# Reading a minibinder's interface with 4a-hydroxytetrahydrobiopterin dehydratase

A tryptophan on a helix of 4a-hydroxytetrahydrobiopterin dehydratase offers its broad ring to a 68-residue minibinder. The binder lays a helix against it, pairs a strand with a target strand, and reaches charged and aromatic residues with its loops. All structures and binding outcomes here are computed predictions, and none comes from an assay.

Target sequence: MSTAKEYPALPDEEVAERLKQELPGWYLEGRWIRRKFNTDGWPTTLMLVNTIAYLAEAAWHHPDLEVTWGKVWVKLRTHAAGGITEKDFTLARQIEQSVLWRPDESSPLDGTPNKWVRGGSKE

Starting binder: SAGEPPPTPEELEAAMREAEVPKQELLASYAAFGYSEDMYTMTLEEAKDDDTGNLQFMITIEFAEKYD

In silico complex, binder last:
Amino acid sequence: MSTAKEYPALPDEEVAERLKQELPGWYLEGRWIRRKFNTDGWPTTLMLVNTIAYLAEAAWHHPDLEVTWGKVWVKLRTHAAGGITEKDFTLARQIEQSVLWRPDESSPLDGTPNKWVRGGSKE
Amino acid sequence: SAGEPPPTPEELEAAMREAEVPKQELLASYAAFGYSEDMYTMTLEEAKDDDTGNLQFMITIEFAEKYD
């Protein structure tokens, strides 16, 4: 329990607008902010779940997950606040940039030759 | 798929049996990461694929609210 700072739940309109601006692949649904990630197989899906778990533990803020062959949905909210808070946006941003990171054209790293984690649409 | 004939009970049972291996791998991974069993639940259910509508498995991982 933090005594220094609390983060209030944001109104749905504000959440939706901030998602469009800051996290365009994430969407508001059922009082969660959600993100779909696609892979193309179980080994990458398992690695993805473990990466998200690592980030959640480091942040001490833990999403719910829905996992199937080649897909992971990440679901974030702040139960204590009864809605979506700055904690959710902060972790969502870290997940997005960590999970979808790839070496760019200037990098000495080649990047994986395999299909890798991709952002999915809400559809 | 919503447009194809529904799976038979035998087909549903086979799909769920095949999904137990992925579920056990996730359980082992969470245990190796250090999560204790009281921190989360993990359930296996049948579900529709959101792209195709075909039957598939879904593993839902929910973290206990007190760790939020």
């Amino acid at each position: 329990m933090s005594t220094a700072k609390e983060y209030p739940a944001l109104p749905d309109e504000e959440v939706a607008e901030r998602l469009k601006q800051e996290l365009p692949g994430w969407y508001l649904e059922g009082r969660w902010i959600r993100r779909k990630f696609n892979t193309d197989g179980w080994p990458t899906t398992l690695m993805l779940v473990n990466t998200i778990a690592y980030l959640a533990e480091a942040a001490w803020h833990h999403p719910d997950l829905e996992v199937t062959w080649g897909k992971v949905w990440v679901k974030l909210r702040t139960h204590a606040a009864g809605g979506i808070t700055e904690k959710d946006f902060t972790l969502a941003r870290q997940i997005e940039q960590s999970v979808l990171w790839r070496p760019d054209e200037s990098s000495p790293l080649d990047g994986t030759p395999n299909k890798w984690v991709r952002g999915g649409s809400k559809e | 798929s919503a447009g194809e004939p529904p799976p038979t009970p035998e087909e549903l049972e086979a799909a769920m049996r095949e999904a137990e291996v992925p579920k056990q791998e996730l359980l082992a991974s969470y245990a190796a990461f250090g999560y204790s069993e009281d921190m989360y639940t993990m359930t296996l259910e049948e579900a529709k694929d959101d792209d195709t509508g075909n039957l598939q498995f879904m593993i839902t991982i929910e973290f206990a609210e007190k760790y939020d």

Mutations are always in the binder. Each variant is built on and compared with the running best, initially the starting binder.

## E65T

Binder loop residue E65 rests against target H79. What happens with a shorter, neutral threonine? Predicted binding is about the same, and the mutation is set aside. T65 still touches H79, so that contact apparently needs no charge.

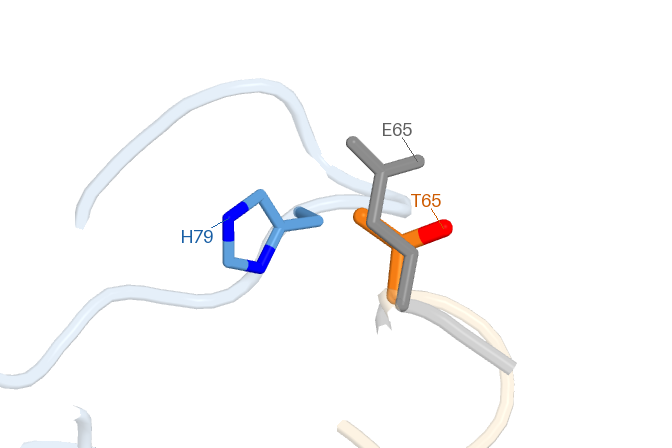
E65T beside target H79, with the old side chain gray, the new one orange and target residues blue. These views use one predicted model apiece and draw its polar contacts as dashes; the text goes by what most predictions agree on, which may be fewer bonds.

## D51Q

Loop residue D51 forms salt bridges with target K36 and K71. Does neutral glutamine change the picture? The variant ties in silico and is not kept. Q51 has no lasting contact, and binder Q56 loses its hydrogen bond to target T68. The binder's neighboring D49 and D50 may supply enough charge.

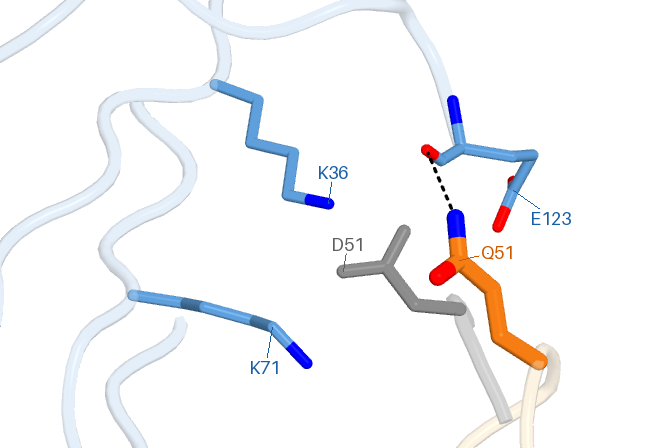
D51Q with target K36, K71 and E123.

## F33M and F63Y

Helix residue F33 lies against target A53, Y54 and E57. Strand residue F63 touches target H62 and makes a backbone hydrogen bond to D64. How does replacing both phenylalanines fare? Expected affinity hardly moves, and neither mutation is retained. M33 touches only A53, while Y63 adds target P63; the effects may be small or may cancel.

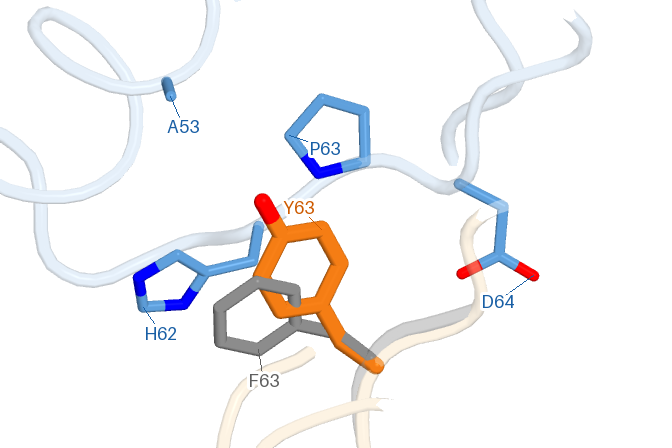
F63Y with target A53, H62, P63 and D64.

## E62Q and F63Y

Strand residue E62 sits against the like charge of target D64, with F63 on target H62. What comes of pairing F63Y with a neutral position 62? The score is level, so the running best stands. Both residues keep their partners, but the strand loses contacts with target V67 and T68, perhaps offsetting any relief from repulsion.

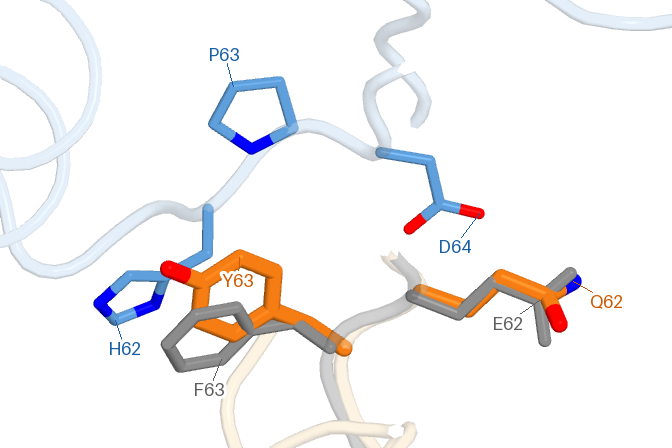
F63Y and E62Q with target H62, P63 and D64.

## D50L and D51F

In the loop, D50 pairs with target K36 and touches W73, while D51 pairs with K36 and K71. How do two hydrophobic replacements compare? They bring a large predicted loss and are dropped. The binder can no longer be placed reliably, so its contacts are unknown. Plausibly, nonpolar side chains cannot stand in for the lysines' acidic partners.

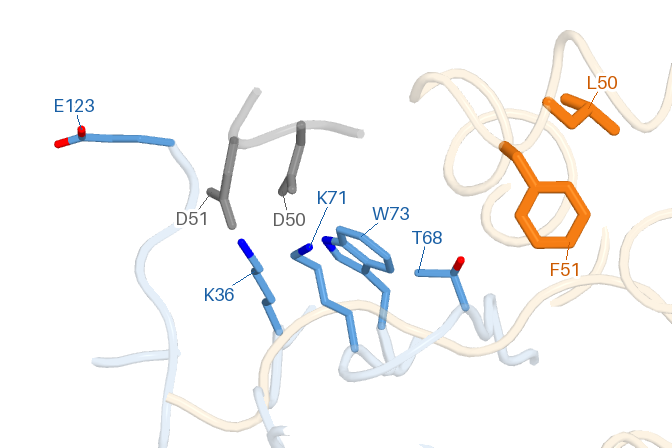
D51F and D50L, overlaid on the earlier design's pose, with target K36, T68, K71, W73 and E123.

## E25G and Y67I

Helix residue E25 hydrogen-bonds to the target tryptophan, W42. Loop residue Y67 touches target W60 and makes a backbone hydrogen bond to H62. What follows from shrinking both? Predicted binding is essentially unchanged, and neither mutation stays. G25 has no steady partner and I67 rests on H62. A new contact between binder I59 and W42 may compensate.

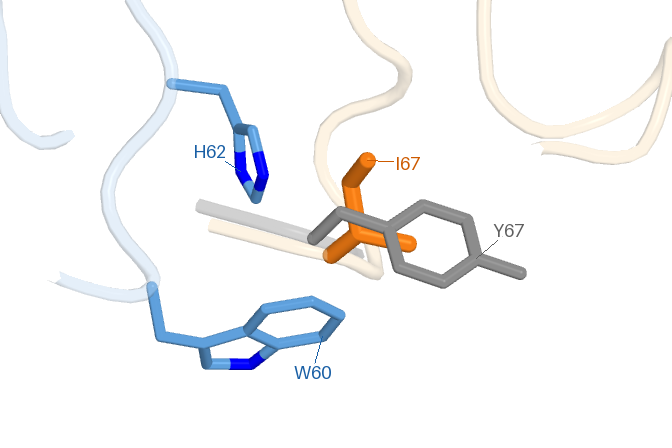
Y67I with target W60 and H62.

## Y35I

Loop residue Y35 leans on target E57. How does a compact, branched isoleucine do here? It outperforms the tyrosine in silico by a wide margin, giving a new running best. I35 still touches E57, while binder M39 reaches target W60 and binder E25 takes over target L46 from L26. The smaller residue may let the loop settle more favorably.

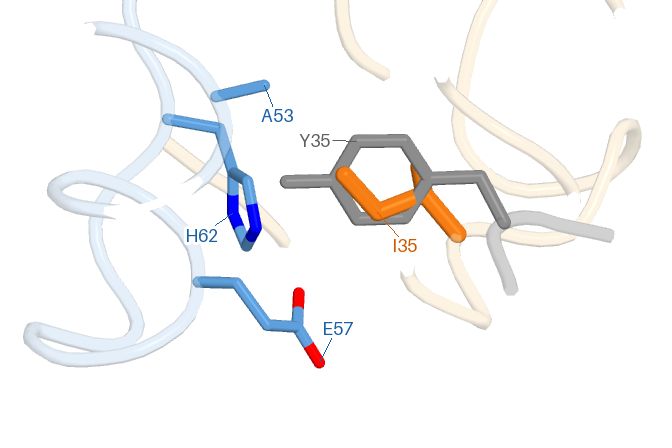
Y35I with target A53, E57 and H62.

## E25M and E65Q

E25 now touches target L46 and hydrogen-bonds to W42, while E65 hydrogen-bonds to target H79. Does removing both charges matter? Hardly, by the score, and the running best is unchanged. M25 and Q65 stay against L46 and H79 without those hydrogen bonds, suggesting that neither bond is essential.

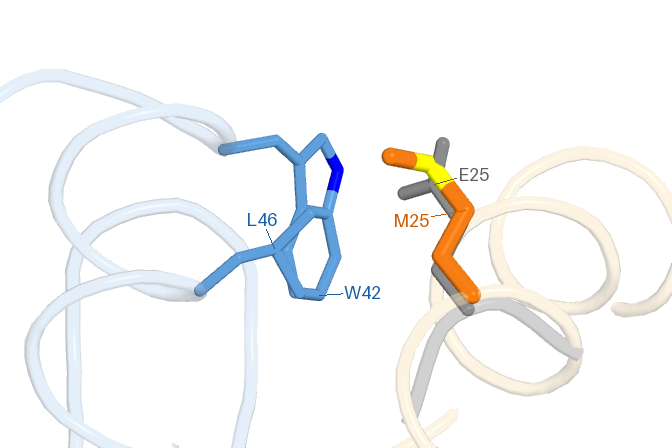
E25M with target W42 and L46.

## F33M and T60R

F33 now contacts target N50, A53 and Y54, while strand residue T60 only grazes target L65 and E66. What do methionine and arginine do together? They are expected to enhance affinity greatly, and both join Y35I in the running best.

M33 keeps N50 and A53. R60 forms a salt bridge with E66, despite the target's positive K75 nearby. That bridge is a likely contributor, since F33M brought no gain alongside F63Y, but neither mutation is tested alone.

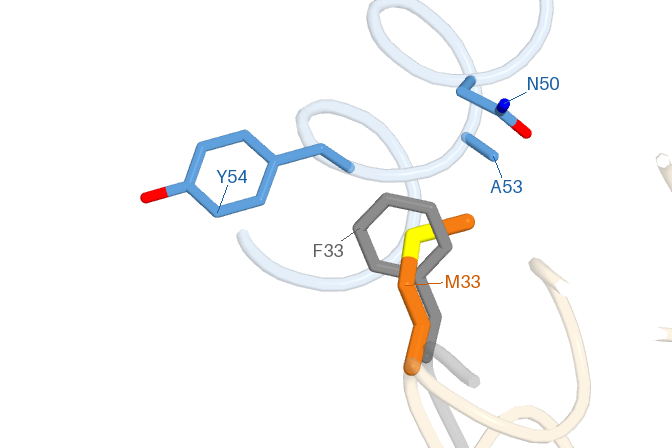
F33M with target N50, A53 and Y54.

## E18L and L26V

On the binder helix, E18 brushes target W42, and L26 nestles against target L46 and V49. Where do leucine and valine leave the design? It is level in silico, and neither is adopted. L18 finds no stable contact and V26 keeps only V49, so this face seems to tolerate lighter packing.

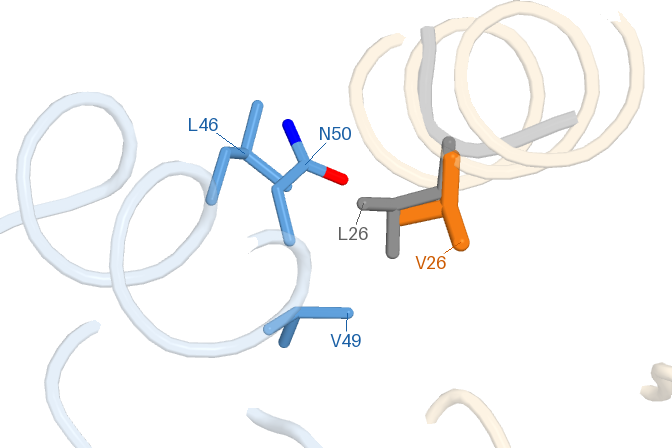
L26V with target L46, V49 and N50.

## P22E and Y67H

Helix residue P22 sits on target W42 and L46. Y67 lies against target W60 and H62, pairing backbones with the latter. What is the effect of more polar residues? The variant is inferior by the score and is discarded. E22 keeps only W42, and H67 scarcely reaches its partners. Lost nonpolar packing may be responsible, though the earlier tie with Y67I suggests tyrosine itself is dispensable.

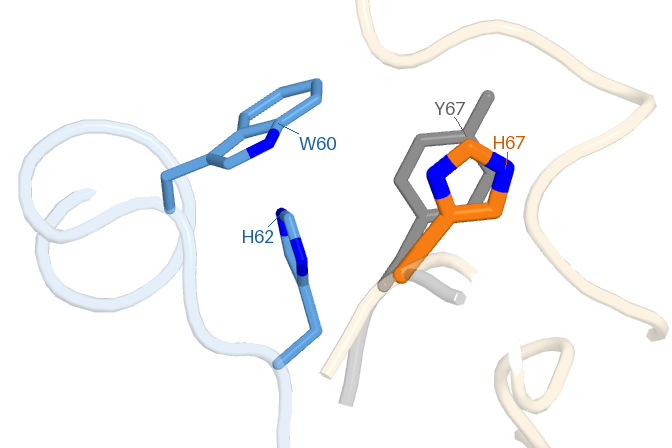
Y67H with target W60 and H62.

## E18Q and D68K

E18 skims target W42, and the binder's terminal D68 lies near negative target D64. What if the first charge is removed and the second reversed? Expected affinity stays about where it is, as does the running best. Q18 remains peripheral. K68 gains a salt bridge to D64, contact with target W32 and a backbone bond with H79, so the contacts do not explain the tie.

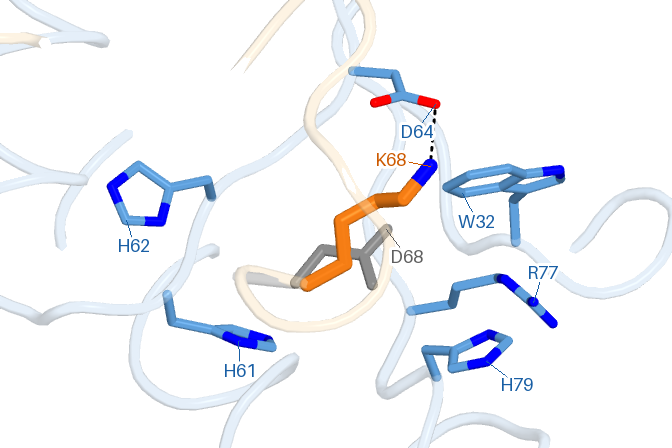
D68K with target W32, H61, H62, D64, R77 and H79.

## E25Q

E25 now touches only target L46. Does its amide counterpart behave differently? No real change is predicted, and E25 stays. Q25 makes the same contact, probably through the short carbon chain both residues share.

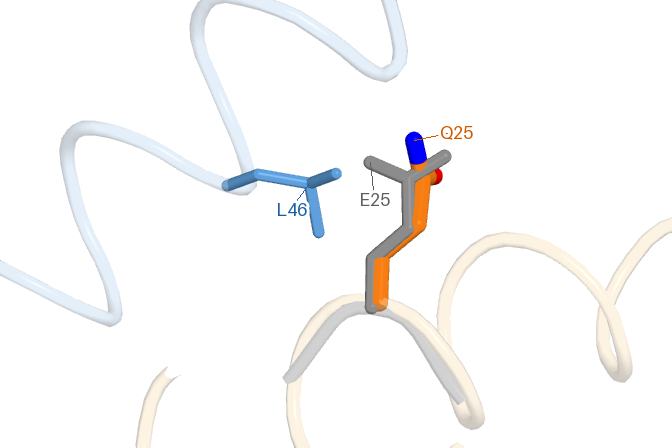
E25Q with target L46.

## F57P and D68Q

Strand residue F57 now only grazes target V67 and T68, and D68 still faces target D64. How do proline and glutamine compare? The pair yields a predicted gain and enters the running best.

P57 remains a marginal contact. Q68 touches target W32 and hydrogen-bonds to D64, R77 and the backbones of H62 and H79, while binder Y30 meets target V49. An amide both donates and accepts hydrogen bonds, which may suit this mixed-charge patch, though proline could also contribute.

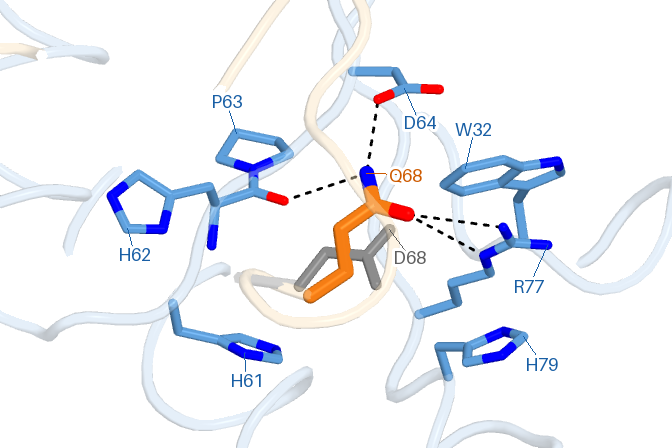
D68Q with target W32, H61, H62, P63, D64, R77 and H79.

## F63A

F63 touches target H62 and makes a backbone hydrogen bond to D64. What happens without its ring? The designs are comparable in silico, and F63 is retained. A63 preserves both interactions, suggesting that the backbone matters more here than the side chain.

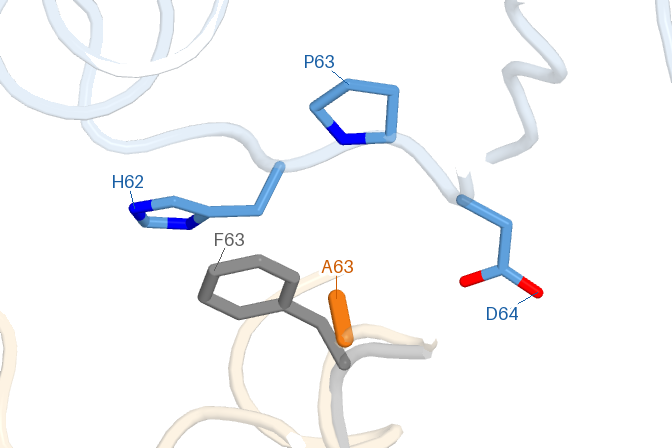
F63A with target H62, P63 and D64.

## D49I and D51P

Strand residue D49 forms a salt bridge with target K71, and D51 with K36 and K71. What do isoleucine and proline bring? They are expected to reduce affinity and are left out. Neither holds a target contact, and binder D50 loses its salt bridges and its contact with target W73. The acidic cluster seems to tolerate losing one charge better than two, though proline may also distort the loop.

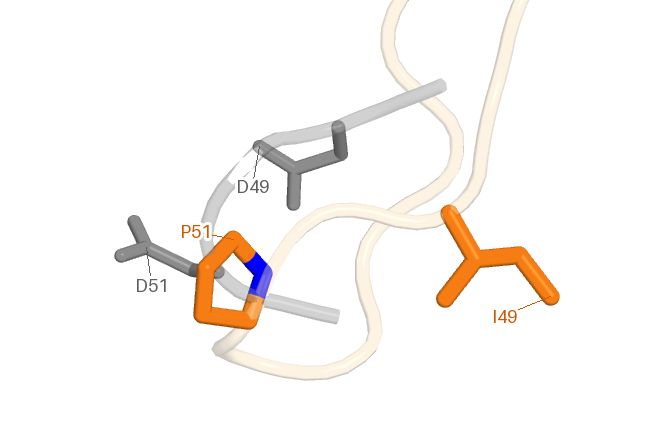
D51P and D49I, with the old binder overlaid on the new pose.

## What this target wants from a binder

The best design overall carries F33M, Y35I, F57P, T60R and D68Q, and is far superior to the start by the score.

Final binder: SAGEPPPTPEELEAAMREAEVPKQELLASYAAMGISEDMYTMTLEEAKDDDTGNLQPMIRIEFAEKYQ

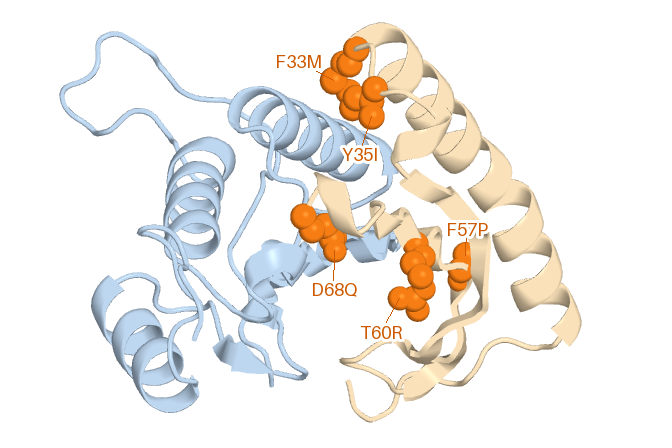
The final complex, with the target pale blue, the binder pale orange and side chains that differ from the start as orange spheres.

The predictions favor a binder strand whose I59 and I61 pair backbones with target V67 and L65, with arginine at 60 facing target E66. Along the binder helix, nonpolar P22, L26, Y30 and M33 cover target W42, L46, V49 and A53. Isoleucine is preferred to tyrosine at 35, with M39 and Y67 against target W60 and H62. Acids at 49 to 51 meet target K36 and K71, and an amide at 68 links target D64 and R77. The evidence for positions 33, 57, 60 and 68 comes only from paired mutations.

Binder positions 18, 25, 63 and 65 appear tolerant of the substitutions tried. The predictions disfavor replacing two of the clustered acids with nonpolar residues, or making positions 22 and 67 more polar together.